Student: The target is GrlR, a negative regulator of type III secretion, from an unclassified Bosea: MSVQAGTYRASFMTPLGAGTGVIVIQEGKARGGDSAMMYVGTYEEDDSSISAILTVTRHSNTPGIQSVFGVDNITAQFRGQVNGSLIELRGSSPQAPGIEMRATLTRLAD

The starting binder is a 114-residue nanobody: QVQLVESGGGLVQAEGSLRLSCLVSGDIGSLYILGWYRQAPGKQREFVARIDSDDFTYYADSVRGRFTISKDNSKKTLYLQMGSLQPEDTAVYYCRLLLVDPYWGQGTQVTVSS

How does it sit on the target?

Tutor: It has no reliable placement, so we cannot assign it any contacts. All structures and binding effects here are computed predictions, not experimental findings. Numbering is sequential along each chain and follows no antibody scheme.

Student: Then take binder Leu98, in the CDR3 loop. Would you rate L98N as positive, negative or null for predicted affinity?

Tutor: Strongly positive, by prediction. The binder now has a defined pose, with Asn98 hydrogen-bonding to target Thr42 and resting against Glu44. A small amide probably suits this polar strand better than leucine does. This variant becomes the parent, the design that further swaps build on.

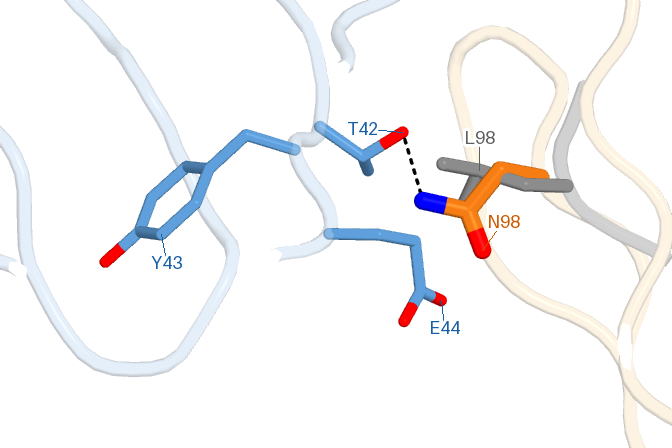
L98N near target Thr42, Tyr43 and Glu44, with the old side chain gray, the new one orange and target residues blue. Throughout, dashed lines are the polar contacts of just the one model drawn; the text follows the consensus of the predictions, so the two can differ.

Student: Leu31 in CDR1 nestles against target Thr75, Ala76, Gln77 and Pro94. Would the L31G variant be expected to bind less well than the parent?

Tutor: Yes, much weaker binding is predicted. Gly31 only grazes target Ile53, Thr75 and Gln77. Without a side chain, it presumably leaves this patch uncovered.

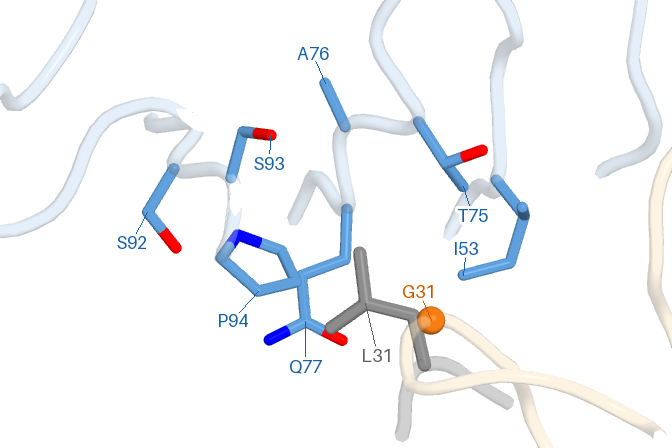
L31G near target Ile53, Thr75, Ala76, Gln77 and Pro94.

Student: Asp101 in CDR3 just brushes target Thr42. Briefly, D101G and binding?

Tutor: It is predicted to impair it greatly. Gly101 still brushes Thr42. Binder Asp52 gains a hydrogen bond to target Ser51, while binder Tyr37 loses contact with target Glu44. The local contacts don't explain the drop, though glycine might loosen the loop.

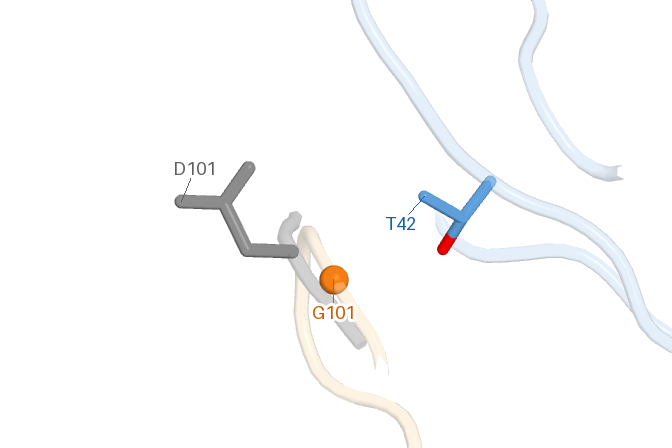
D101G beside target Thr42.

Student: Binder Asn98 bonds to target Thr42, which Pro102 in CDR3 hardly reaches. Is a variant with N98L and P102R predicted to be worse at binding than the parent?

Tutor: Yes, far worse in the prediction, with no dependable pose. Losing the Asn98 hydrogen bond is a plausible cause, but the arginine's share is uncertain.

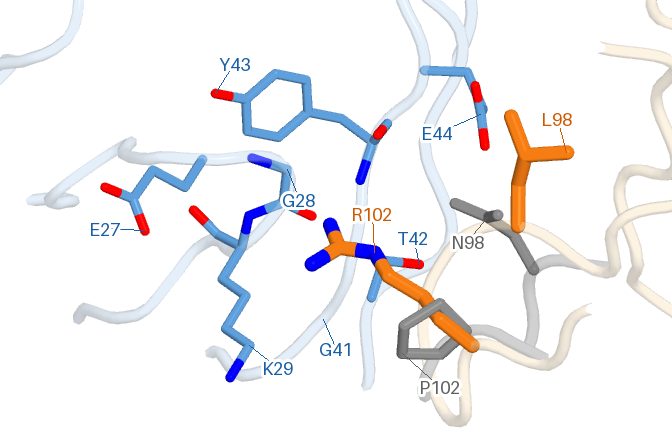
N98L and P102R laid onto the parent's pose, near target Gly28, Lys29, Thr42 and Glu44.

Student: Asp54 in CDR2 forms a salt bridge with target Arg79. What happens to binding with D54N plus N98H, which replaces the binder's partner for Thr42?

Tutor: Predicted binding deteriorates sharply, and the placement becomes uncertain. Asparagine lacks the charge for that bridge, and histidine may fit poorly at 98. Either swap could be responsible.

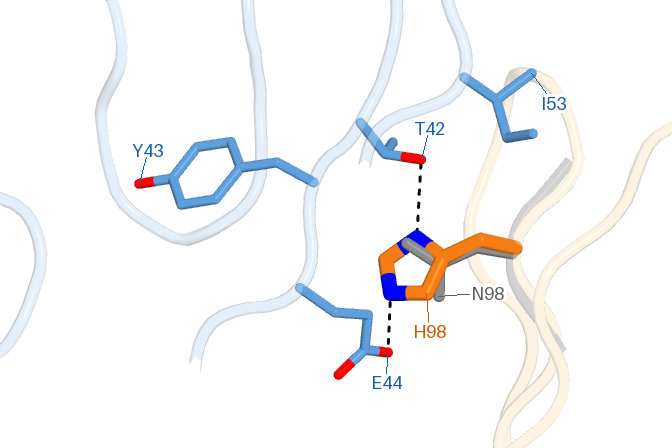
N98H near target Thr42, Tyr43, Glu44 and Ile53.

Student: Tyr32 in CDR1 lightly touches target Ile53 and Gln77. Is Y32R positive, negative or null for computed affinity?

Tutor: Strongly negative, as modelled, and no clear pose emerges. Such light contacts don't account for that. Perhaps the ring supports the shape of CDR1.

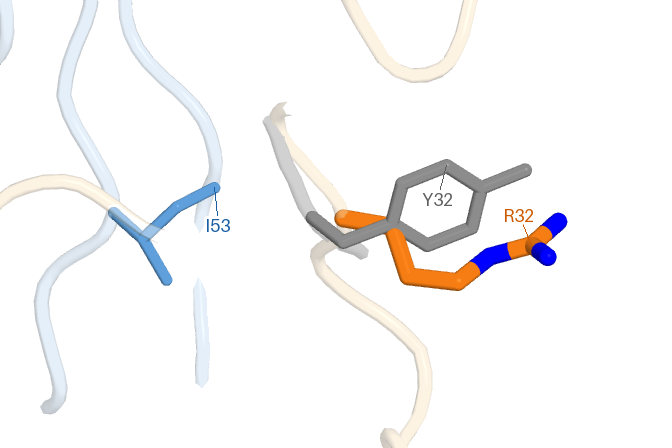
Y32R laid onto the parent's pose, beside target Ile53.

Student: Suppose Y32N replaces that same ring, and N98D changes the amide facing target Thr42. Is this variant expected to bind less well than the parent?

Tutor: Yes, far weaker binding is predicted, with no settled pose. Asp98 would put a negative charge beside target Glu44, which may repel it, but losing the tyrosine could matter too.

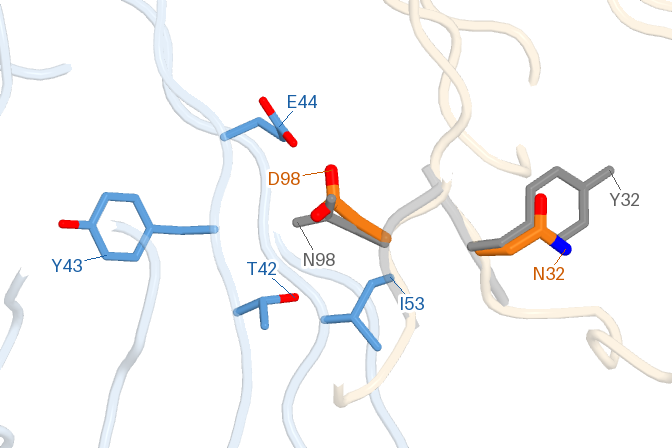
Y32N and N98D laid onto the parent's pose, near target Thr42, Tyr43, Glu44 and Ile53.

Student: Binder Pro102 makes only glancing contact with target Thr42. Briefly, P102M and binding?

Tutor: It improves predicted binding. Met102 lies against target Gly28 and Lys29, and binder Arg96 gains a hydrogen bond to the backbone of target Tyr43. The longer, flexible side chain seems to reach surface that proline cannot. The parent now carries L98N and P102M.

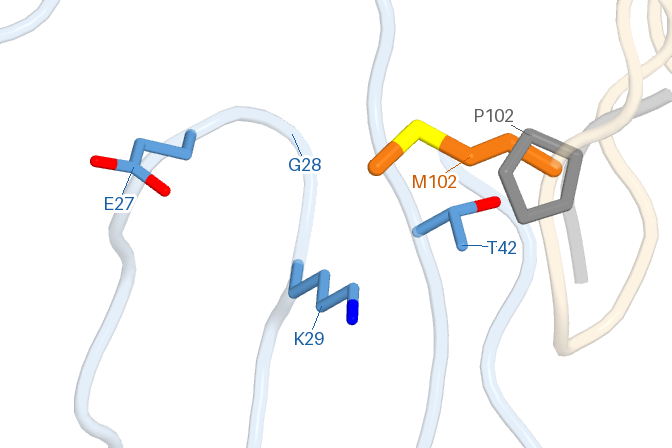
P102M near target Glu27, Gly28, Lys29 and Thr42.

Student: Binder Asp101 still only skims target Thr42. Is the D101R variant expected to be worse at binding than this parent?

Tutor: Yes, it is computed to be much worse. Arg101 skims Thr42 as well, so the contacts offer no explanation. Since glycine also fares badly, aspartate may help organize the binder's own loop.

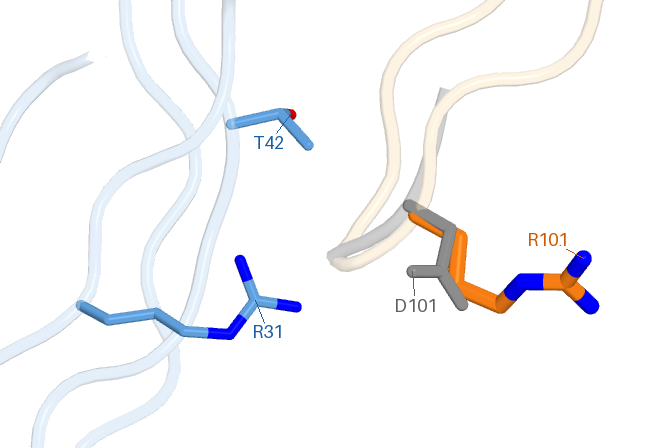
D101R near target Arg31 and Thr42.

Student: Tyr59 in CDR2 grazes target Asp46. Arg96 in CDR3 bonds to the target's Tyr43 backbone and forms a salt bridge with Glu44. What happens with Y59W and R96P together?

Tutor: Modelled binding deteriorates badly, leaving no trustworthy pose. Proline can make neither of arginine's interactions and may distort the backbone, although the tryptophan cannot be cleared of blame.

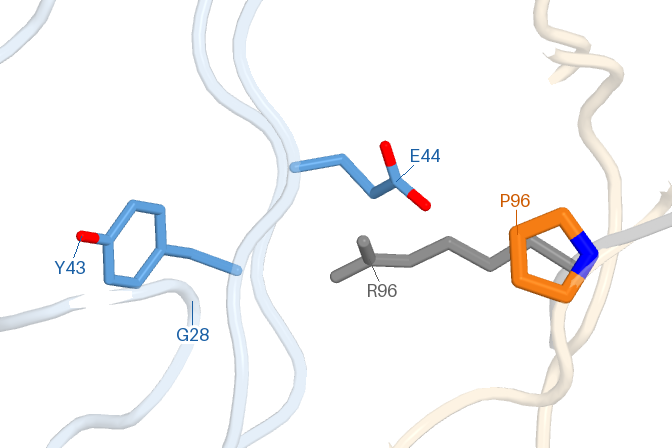
R96P laid onto the parent's pose, near target Gly28, Tyr43 and Glu44.

Student: Tyr58 in CDR2 rests on target Ser49. How would you rate Y58R for modelled affinity?

Tutor: Most likely null, going by the prediction. Arg58 keeps the Ser49 contact and forms a salt bridge with target Asp46. Binder Arg50 gains a hydrogen bond to Ser49, and binder Val100 meets target Val40. The cost of pulling water from charged groups may offset these gains. The parent keeps Tyr58.

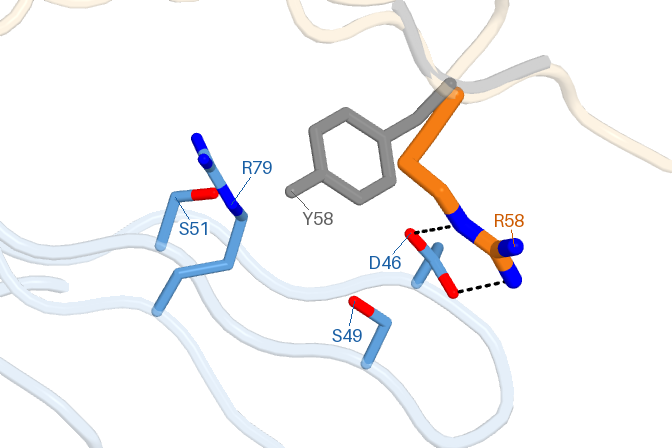
Y58R near target Asp46, Ser49, Ser51 and Arg79.

Student: Back to binder Leu31, on target Thr75, Ala76, Gln77 and Pro94. Would the L31D variant be expected to bind less well?

Tutor: Yes, a large loss is predicted. Asp31 keeps Thr75 and Pro94 but no longer sits against Ala76 or Gln77, though binder Asp52 now meets Gln77. Together with the glycine variant, this suggests the patch needs nonpolar bulk.

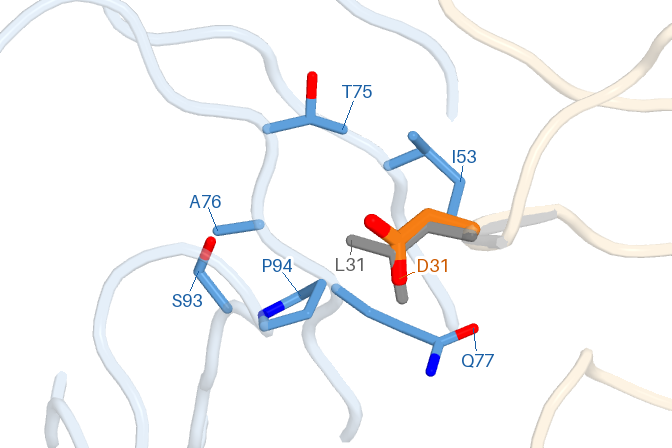
L31D near target Thr75, Ala76, Gln77 and Pro94.

Student: Ile33 in CDR1 lies against target Glu44, Ser51, Ala52 and Ile53, while Leu99 in CDR3 makes a backbone hydrogen bond to target Thr42. Briefly, I33R with L99F?

Tutor: The pair severely impairs predicted binding, and the binder cannot be placed reliably. A long, charged arginine may not fit isoleucine's snug site, but its effect cannot be separated from the phenylalanine's.

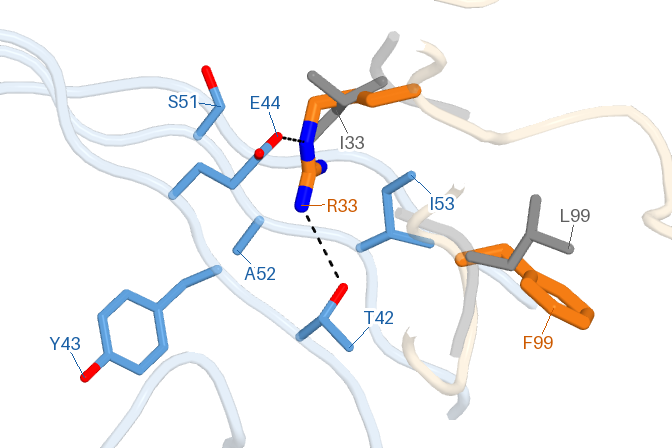
I33R and L99F near target Thr42, Glu44, Ser51, Ala52 and Ile53.

Student: Binder Asn98 now hydrogen-bonds to target Thr42 and the Tyr43 backbone. Is N98L alone modelled as worse at binding than the parent?

Tutor: Yes, it is predicted to be far worse. Leu98 touches target Tyr43 and Glu44 but makes neither bond. Binder Leu31 and Ser53 lose their hold on target Gln77, as does binder Ile33 on Glu44. New contacts from binder Arg50 to target Ser49 and binder Asp52 to Gln77 don't compensate. The amide's bonds probably help align the whole interface.

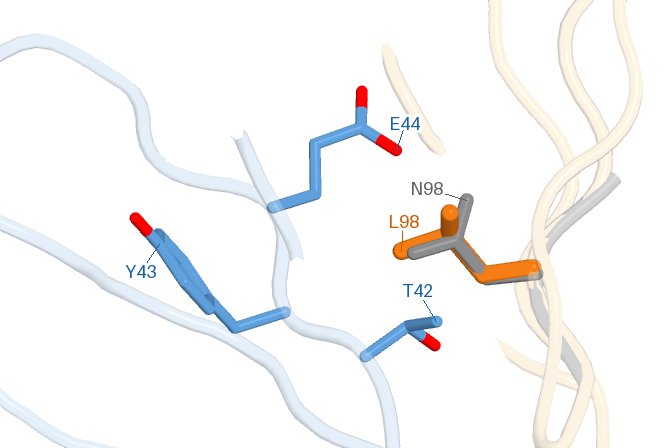
N98L near target Thr42, Tyr43 and Glu44.

Student: Phe56 in CDR2 leans on target Arg79, and binder Leu99 has its backbone bond to target Thr42. What happens with F56V and L99T?

Tutor: Binding is expected to improve. Val56 and Thr99 keep those same contacts, while binder Ile33 loses its contact with target Glu44, so the contacts don't explain the gain. Trimming unneeded hydrophobic bulk may help, but neither swap can take the credit alone. Both join the parent.

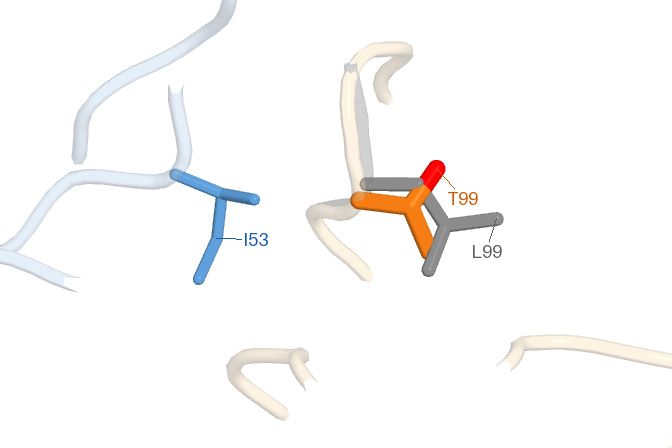
L99T near target Ile53.

Student: Binder Tyr58 still rests on target Ser49. Is Y58N positive, negative or null for computed affinity?

Tutor: Negative, by prediction. Asn58 and binder Arg50 both gain hydrogen bonds to Ser49, but Arg50 loses contact with target Glu45, and binder Ser53 loses its bond to target Gln77. Since arginine is tolerated, position 58 may need a side chain large enough to lie across the surface.

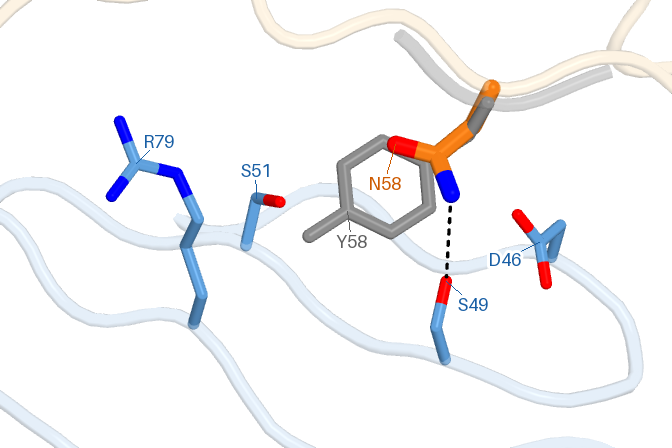
Y58N near target Asp46, Ser49, Ser51 and Arg79.

Student: Which design comes out best overall?

Tutor: The one carrying F56V, L98N, L99T and P102M. Its interface is confidently modelled, and its predicted binding is far better than the starting design's. Its sequence is: QVQLVESGGGLVQAEGSLRLSCLVSGDIGSLYILGWYRQAPGKQREFVARIDSDDVTYYADSVRGRFTISKDNSKKTLYLQMGSLQPEDTAVYYCRLNTVDMYWGQGTQVTVSS

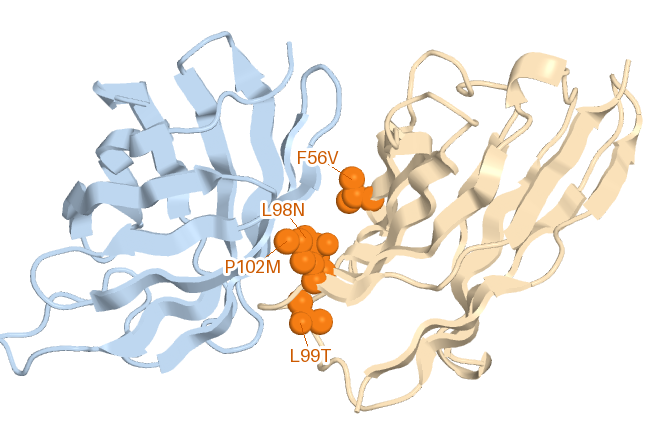
The final complex, with the target pale blue, the binder pale orange and side chains that differ from the start as orange spheres.

Student: So what does this target want from a binder?

Tutor: The predictions favor polar partners for the target strand from Thr42 to Glu44. Binder Asn98 has the clearest support, bonding to Thr42 and the Tyr43 backbone, while binder Arg96 and Tyr37 engage Glu44. They also favor nonpolar binder side chains nearby: Leu31 against target Ala76 and Pro94, Ile33 over Ser51 to Ile53, and Met102 reaching Gly28 and Lys29.

In CDR2, the modelled charges are complementary, with Asp52 and Asp54 pairing with target Arg79, and Arg50 with target Asp46. Binder Val56 and Thr99 are favored as a pair, and position 58 accepts tyrosine or arginine.

The predictions argue against leucine at binder position 98, glycine or aspartate at 31, and asparagine at 58. They also caution against replacing binder Tyr32 or Asp101 merely because they make little contact with the target.